User: The target is a retroviral aspartyl protease from a Chloroflexota bacterium.

Its sequence is: METFTYPIEVADLNSLRSRGIEATVNTGVFFTIAPSALLRELAIERIGTRPLQLAEGRRLEMSIGHASVTIDGRSGITILAFGDDNEPLLLGEYTLIGLALTPDPVEHRFVSLEPLPLY

The starting minibinder, 69 residues long, is: MSLMEQFFAQYARMEQRYPEALRGSPRLQRFHERMKSAPGTTSDKEILREMIELMDVFQDAREAARAAQ

In silico complex, binder last:
Amino acid sequence: METFTYPIEVADLNSLRSRGIEATVNTGVFFTIAPSALLRELAIERIGTRPLQLAEGRRLEMSIGHASVTIDGRSGITILAFGDDNEPLLLGEYTLIGLALTPDPVEHRFVSLEPLPLY
Amino acid sequence: MSLMEQFFAQYARMEQRYPEALRGSPRLQRFHERMKSAPGTTSDKEILREMIELMDVFQDAREAARAAQ
């Protein structure tokens, strides 16, 4: 299990509020889970709950919301879960795929999944 | 990235990793085909809603694959 930290920016969908934060990147983490205090500061709306699988194959009901995430100047909207205030922000693979990024755990950075589909 | 581009990136990755799971999700397949063939017919709200569904299907497929190991 490879883990590194990386600076990202999290904002509300209108970019009225934003915060830079060090994200914990782990190649085994699928969902982005952010401290509830951060999401409260950004006024992120809880749009419902979803049963999310964490360790040990058990699912927990967690509140979710939409937020804007910026990594290396690339921005997109992602789903994130409201997590414990005392835990770091875990940056999940689902968010990275939506930004067309993949982690490089050796170099502690991201590489692009270009090219994007044409429509 | 636009929401449409984000959905296509997620859908393409899901198709690459778990093609059987997408065959079992006609809702996502129909939405994907609609966006491809008639892109002016989808709103941001719809795309955000379908991204939650895609996330759920992705989670289920990932769990099933890990359980089979």

What site does it occupy?

Expert: It lies across a hydrophobic surface that includes target Phe30, Phe31, Ile77, Ile79, Tyr94 and Ile97, with the polar Arg50, Gln53 and Glu93 nearby. Binder helices 1 and 4 supply most of the contacts. None of these binders has been made or assayed; all structures and outcomes are predictions. Each design is built from, and compared with, the best one so far, called the reference.

User: What does M55I do to the starting design?

Expert: Binder Met55, in helix 4, rests against target Phe31, Ile79 and Tyr94. With isoleucine, the modelled interaction gets far weaker, so methionine stays. Ile55 meets the same partners, leaving the loss unexplained by the contacts. A stiff, beta-branched side chain may fit this particular arrangement less well than a flexible one.

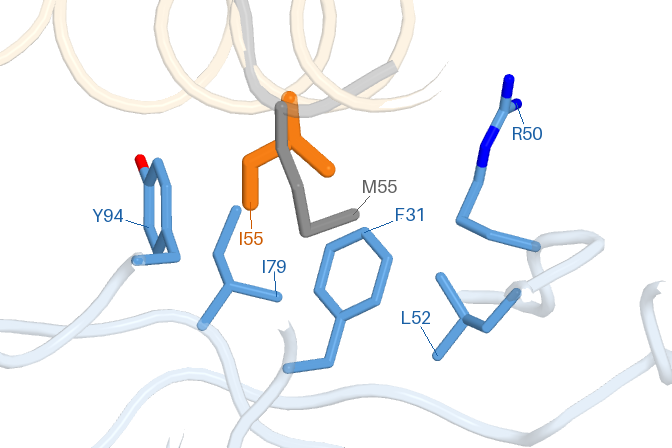
M55I is shown with the old side chain in gray, the new one in orange, and target residues including Phe31, Ile79 and Tyr94 in blue. Throughout, dashed lines are the polar contacts of just the one model drawn; the text goes by what most predictions agree on, which may be fewer bonds.

User: How about F8I, in helix 1?

Expert: Binder Phe8 has no lasting contact with the target. The design comes out about level in the prediction and is not kept. Ile8 reaches target Tyr119, but that contact lies outside the main site and seems to add little.

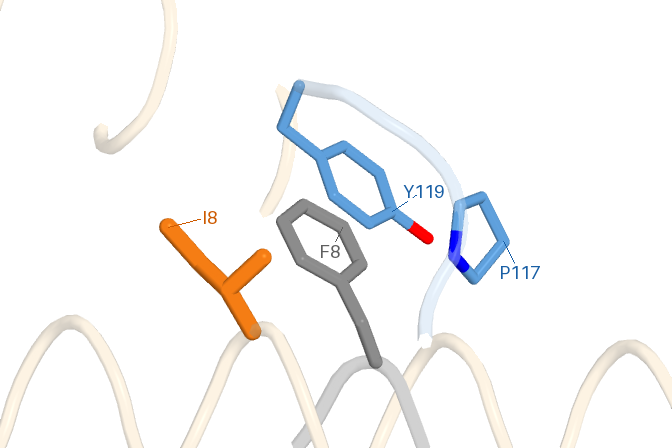
F8I is shown beside target Pro117 and Tyr119.

User: What happens with R17K?

Expert: Binder Arg17, in helix 1, forms a salt bridge with target Glu93. Predicted binding hardly changes, and the reference stands. Lysine makes the same bridge, as one might expect of another long, positively charged side chain.

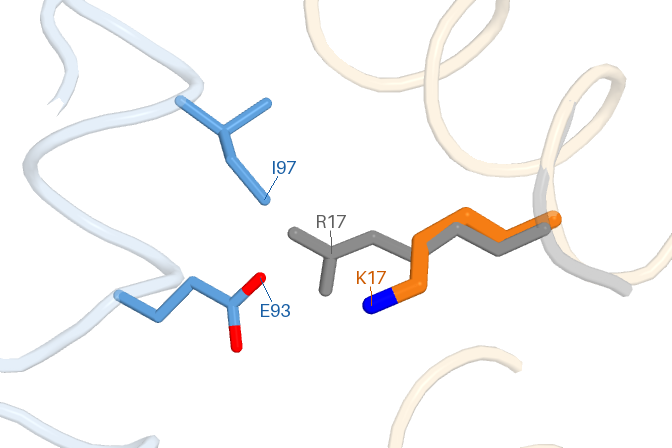
R17K appears with target Glu93 and Ile97.

User: And R17L, at the same position?

Expert: This removes the binder charge that pairs with target Glu93. The design is roughly equal by the score, so arginine remains. Leucine loses the bridge and finds no regular partner, which suggests that this ion pair contributes little. Water competes for charged groups and can cancel much of their attraction.

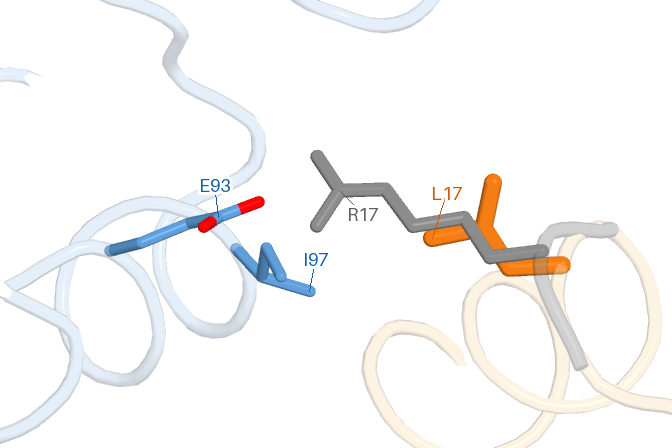
R17L is drawn near target Glu93 and Ile97.

User: What about D56N, in helix 4?

Expert: Binder Asp56 makes a salt bridge to target Arg50. The mutation is predicted to impair binding and is dropped. Asparagine only grazes Arg50, and binder Gln59 loses its contact with target Arg59. Since asparagine is close to aspartate in size, the missing negative charge is the likely cause.

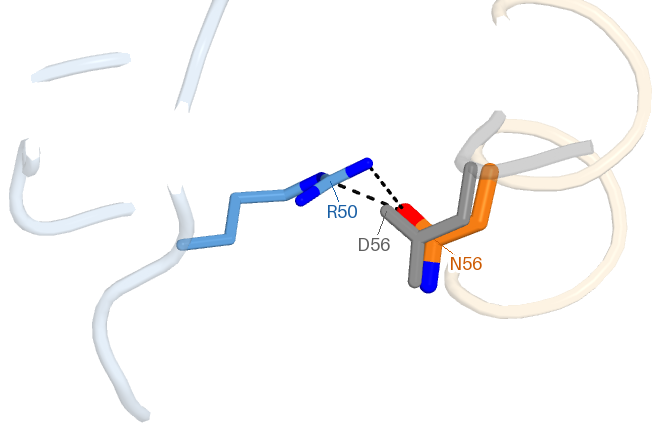
D56N is shown next to target Arg50.

User: How does F58M fare?

Expert: Binder Phe58, in helix 4, lies against target Phe30, Tyr94 and Ile97. The modelled interaction stays about as strong, and the reference is unchanged. Methionine keeps only the Phe30 contact, so the ring's wider reach appears dispensable.

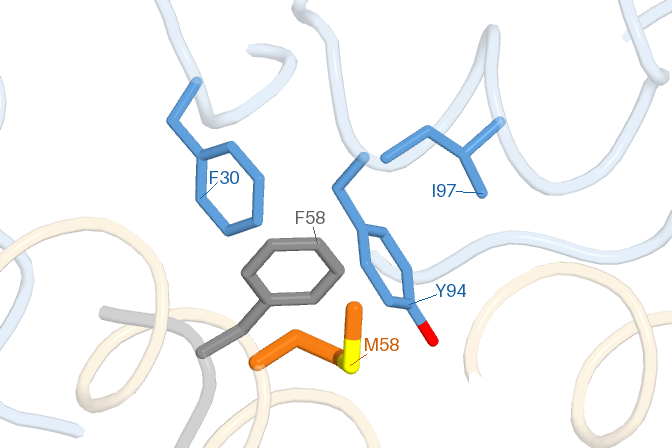
F58M appears among target Phe30, Tyr94 and Ile97.

User: What does F8L do?

Expert: It replaces binder Phe8, which has no consistent partner on the target. The prediction is essentially a tie, so phenylalanine stays. Leucine finds no partner either. Binder Arg13 picks up contacts with target Leu113, Leu116 and the Glu114 backbone, without evident benefit.

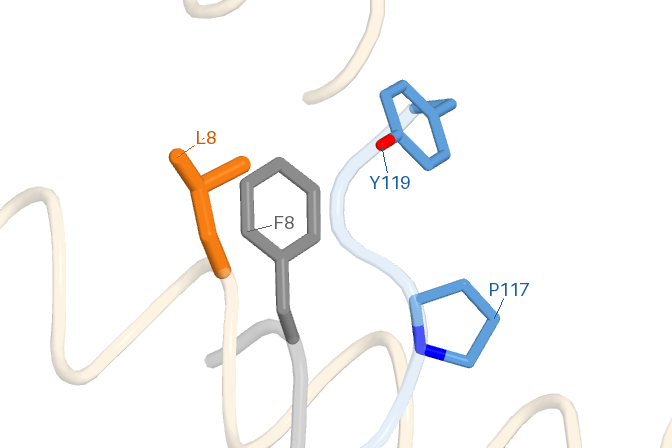
F8L is drawn with target Pro117 and Tyr119.

User: And E63A, in helix 4?

Expert: Binder Glu63 touches and hydrogen-bonds to target Gln53, and forms a salt bridge with target Arg59. The design is predicted to bind about as well and is set aside. Alanine only brushes those residues, implying that these polar contacts bring little net gain.

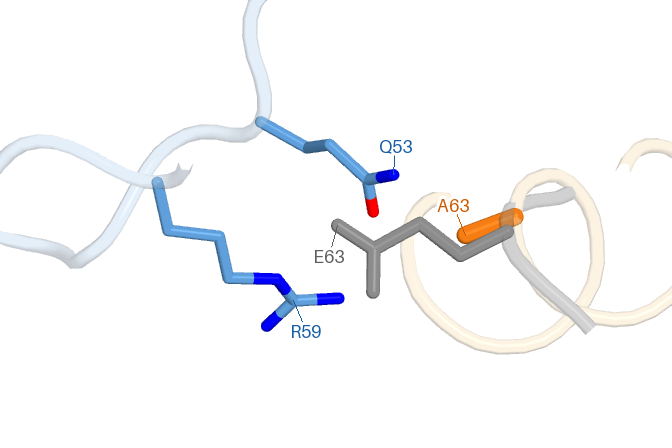
E63A is shown with target Gln53 and Arg59.

User: What comes of R62F?

Expert: Binder Arg62, in helix 4, leans on target Phe30. This design comes out ahead in the prediction and becomes the reference. The new ring lies along target Gly28, Val29 and Phe30 and reaches Glu93. Elsewhere, binder Met14 gains contact with target Phe30 and Tyr94, while binder Phe58 loses target Ile97. A flat, nonpolar ring probably covers the Phe30 loop better than a flexible, charged chain does.

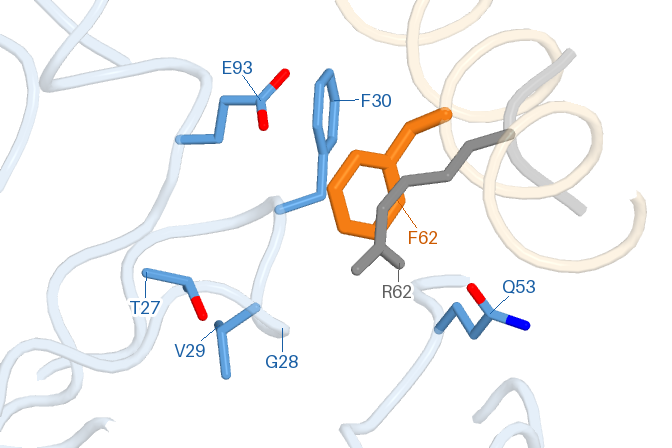
R62F appears with target residues including Gly28, Val29, Phe30 and Glu93.

User: With Phe62 in place, what does F8M do?

Expert: In this reference, binder Phe8 just skims target Tyr119. Predicted binding is much the same, and the mutation is not carried forward. Methionine makes no persistent contact. Together with isoleucine and leucine, it suggests that the choice among these hydrophobic residues matters little here.

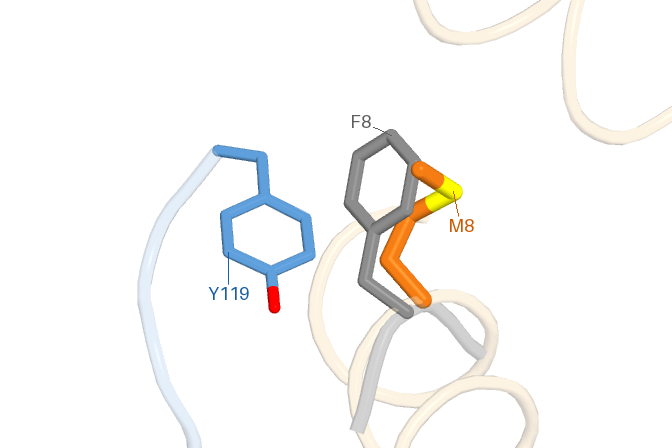
F8M is drawn beside target Tyr119.

User: How about R13E, in helix 1?

Expert: Binder Arg13 stretches across target Ile97, Ala100 and Leu116 and hydrogen-bonds to the Gly98 backbone. The modelled interaction gets weaker, so arginine is retained. Glutamate keeps only Ile97, and neighbouring binder Met14 loses target Phe30, Tyr94 and Ile97. Glutamate is shorter and cannot donate a hydrogen bond to a backbone carbonyl, which plausibly loosens this part of the helix.

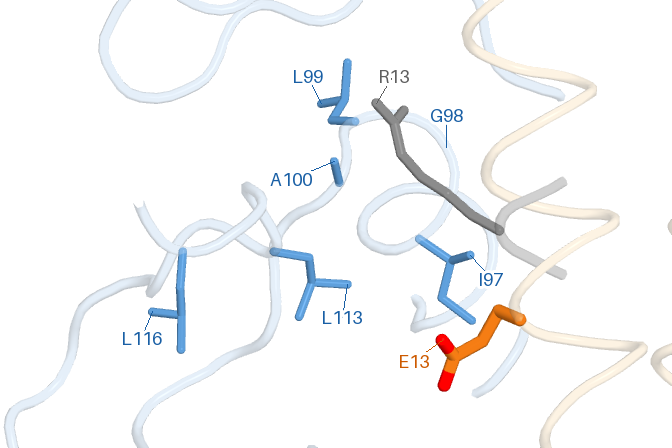
R13E is shown with target residues including Ile97, Gly98, Ala100 and Leu116.

User: What about its neighbour, with M14H?

Expert: Binder Met14 contacts target Phe30, Tyr94 and Ile97. The mutation is predicted to improve binding and joins R62F in the reference. Histidine gives up Phe30, stays against Tyr94 and Ile97, and hydrogen-bonds to the Tyr94 backbone. Binder Gln10 moves its own hydrogen bond from that backbone to the backbone of target Ile77, and binder Arg13 gains a salt bridge with target Glu114. A ring that can both pack and hydrogen-bond may suit this spot, though the rearranged neighbours could also contribute.

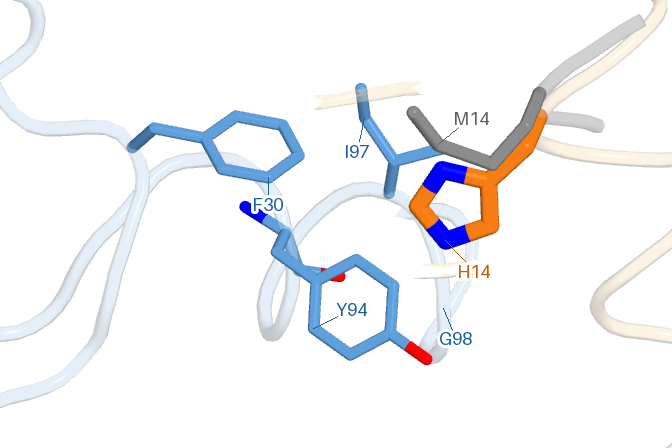
M14H appears with target Phe30, Tyr94, Ile97 and Gly98.

User: What happens with L48Y?

Expert: Binder Leu48, in helix 4, sits against target Leu13 and His66. The design is on a par with the reference by the score and is not adopted. Tyrosine keeps those partners and adds target Ile77, while binder Ile52 loses target Ile79. There seems to be room for a ring, with gains and losses perhaps cancelling.

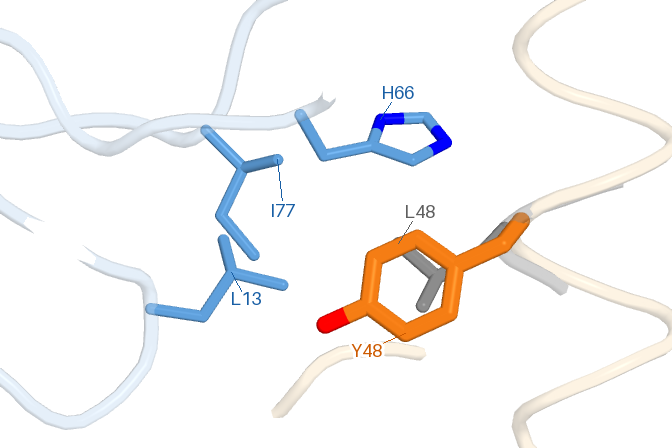
L48Y is drawn with target Leu13, His66 and Ile77.

User: And E63Q?

Expert: Binder Glu63 now touches target Gln53 and pairs with the charge of target Arg59. The modelled interaction holds steady, so glutamate stays. Glutamine hydrogen-bonds to both residues in place of the salt bridge. As with alanine, the charge at this position looks optional.

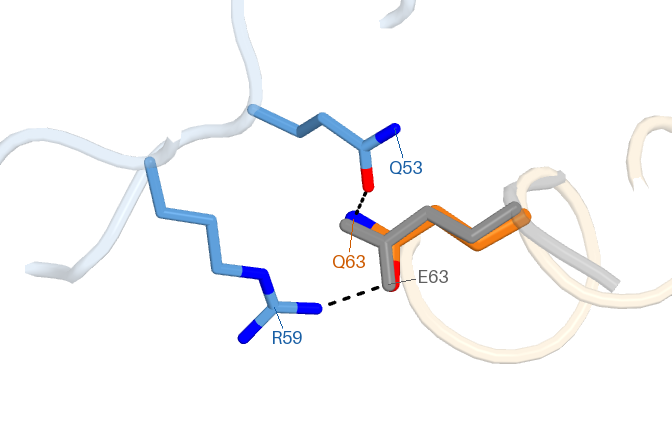
E63Q is shown near target Gln53 and Arg59.

User: How does I52V fare?

Expert: Binder Ile52, in helix 4, nestles among target Ile47, Arg50, Ile64 and Ile79. The prediction shows no real difference, and the reference stands. Valine, a carbon smaller, loses Ile47 but keeps the rest, which is apparently enough.

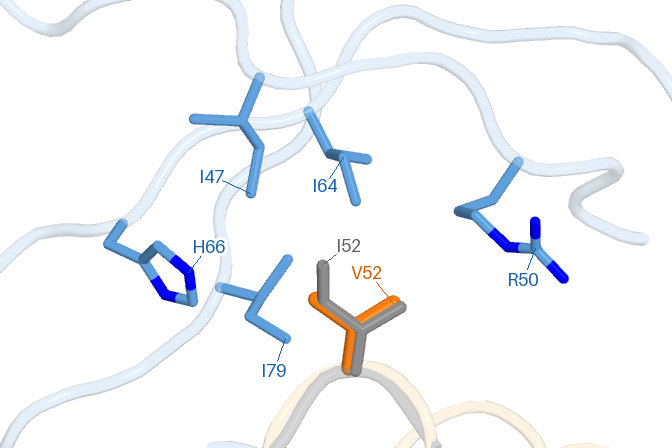
I52V appears among target Ile47, Arg50, Ile64, His66 and Ile79.

User: What does Q59G do?

Expert: Binder Gln59, in helix 4, contacts target Phe30, Phe31 and Arg59 and hydrogen-bonds to the backbone at Pro51 and Gln53. The design is predicted to bind better, so Q59G is carried forward with R62F and M14H. Glycine scarcely reaches Phe30. Binder Glu63 gains a hydrogen bond to target Gln53, but both it and binder Asp60 lose their salt bridges to target Arg59. These contacts do not explain the gain. Removing the side chain might relieve crowding or the cost of burying an amide, even though glycine usually destabilizes a helix.

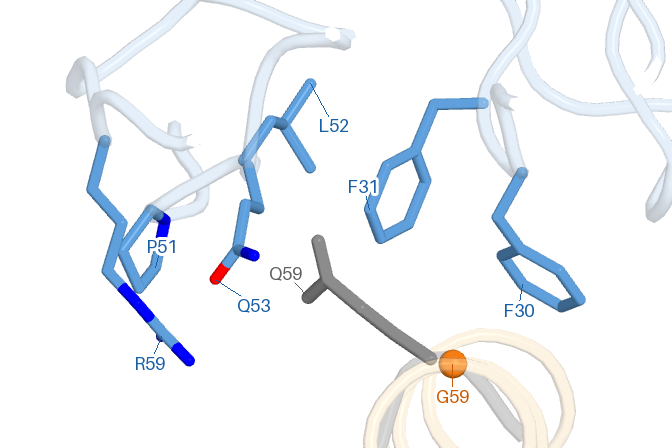
Q59G is drawn with target Phe30, Phe31, Pro51, Leu52, Gln53 and Arg59.

User: What does M55I do in this background?

Expert: Binder Met55 still rests against target Phe31, Ile79 and Tyr94. This time the design comes out about even in the prediction, and methionine is kept. Isoleucine holds those partners and adds target Phe30, while binder Ile52 loses target Ile64, His66 and Ile79. The large penalty in the starting design therefore seems to depend on context. The intervening mutations may help accommodate branching, but none can be singled out.

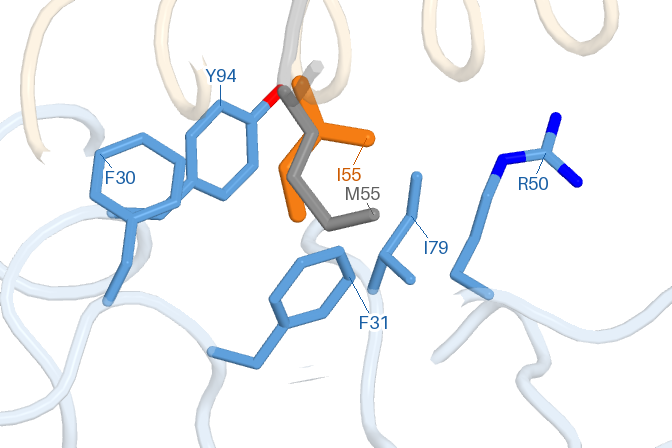
M55I is shown among target Phe30, Phe31, Arg50, Ile79 and Tyr94.

User: How about R66K?

Expert: Binder Arg66, near the end of helix 4, hydrogen-bonds to the backbone of target Gly28. Predicted binding is about the same, leaving the reference as it is. Lysine preserves that bond, so either long donor seems to serve.

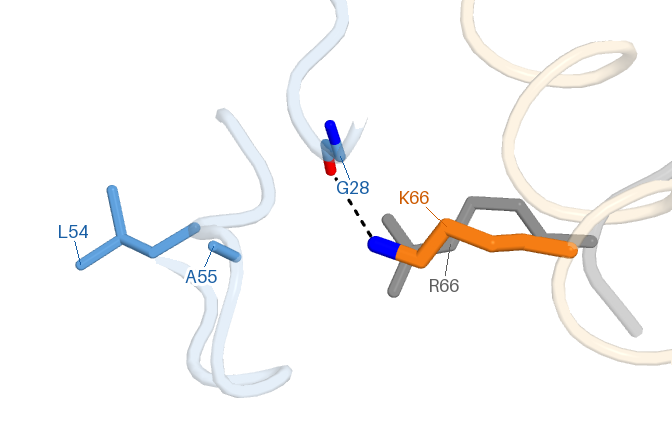
R66K appears with target Gly28, Leu54 and Ala55.

User: What happens with E15S?

Expert: Binder Glu15, in helix 1, makes no sustained contact with the target. The design falls far behind in the prediction and is discarded. Serine has no regular target partner either, but the binder shifts on the site. Binder Gln6 loses target Gly76 and Ile77, while binder Asp60 finds target Arg50. No direct contact accounts for this. Glutamate may support the binder's own fold, since serine is a poorer helix former.

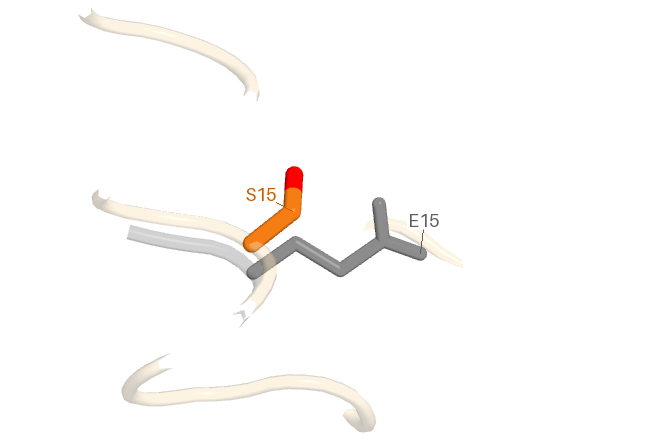
E15S is shown with no target residue close enough to be drawn.

User: Which design is best overall?

Expert: The one carrying M14H, Q59G and R62F. It is far superior to the starting design by the score, and its interface is predicted with confidence.

Its sequence is: MSLMEQFFAQYARHEQRYPEALRGSPRLQRFHERMKSAPGTTSDKEILREMIELMDVFGDAFEAARAAQ

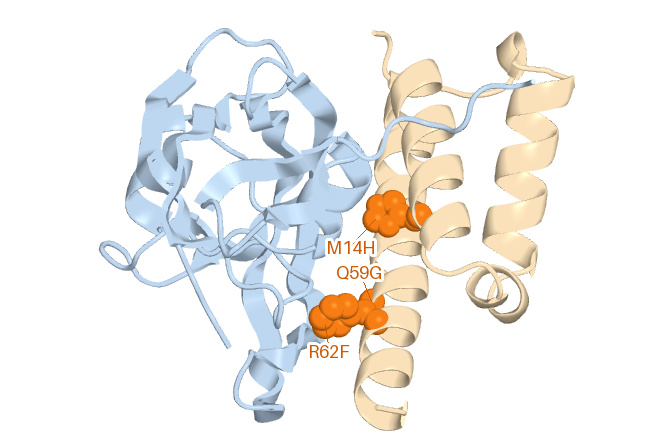
The whole final complex is shown with the target in pale blue, the binder in pale orange, and the side chains changed by M14H, Q59G and R62F as orange spheres.

User: What does this target want from a binder?

Expert: The predictions favor a hydrophobic face on helix 4, where binder positions 48, 52, 55 and 58 cover the target from His66 and Ile79 across to Phe30. An aromatic ring at binder position 62 extends that face along the target loop from Gly28 to Phe30. The same helix does best with a negative charge at 56, facing target Arg50, and with glycine rather than glutamine at 59.

On helix 1, they favor side chains that combine packing with hydrogen bonds to the target backbone: binder Arg13 to target Gly98, and binder His14 to target Tyr94. Binder Gln6 and Gln10 also bond to the backbone, at target Ile77, though no mutation tests them. Binder positions 8, 17, 48, 52, 58, 63 and 66 tolerate the individual substitutions tried, so a visible contact is not always an important one.

The predictions argue against neutralizing binder Asp56, reversing the charge of Arg13, or replacing Glu15 with serine, despite its lack of a target partner. At binder position 55, flexible methionine is the safer choice, because isoleucine ranges from neutral to very costly depending on its surroundings.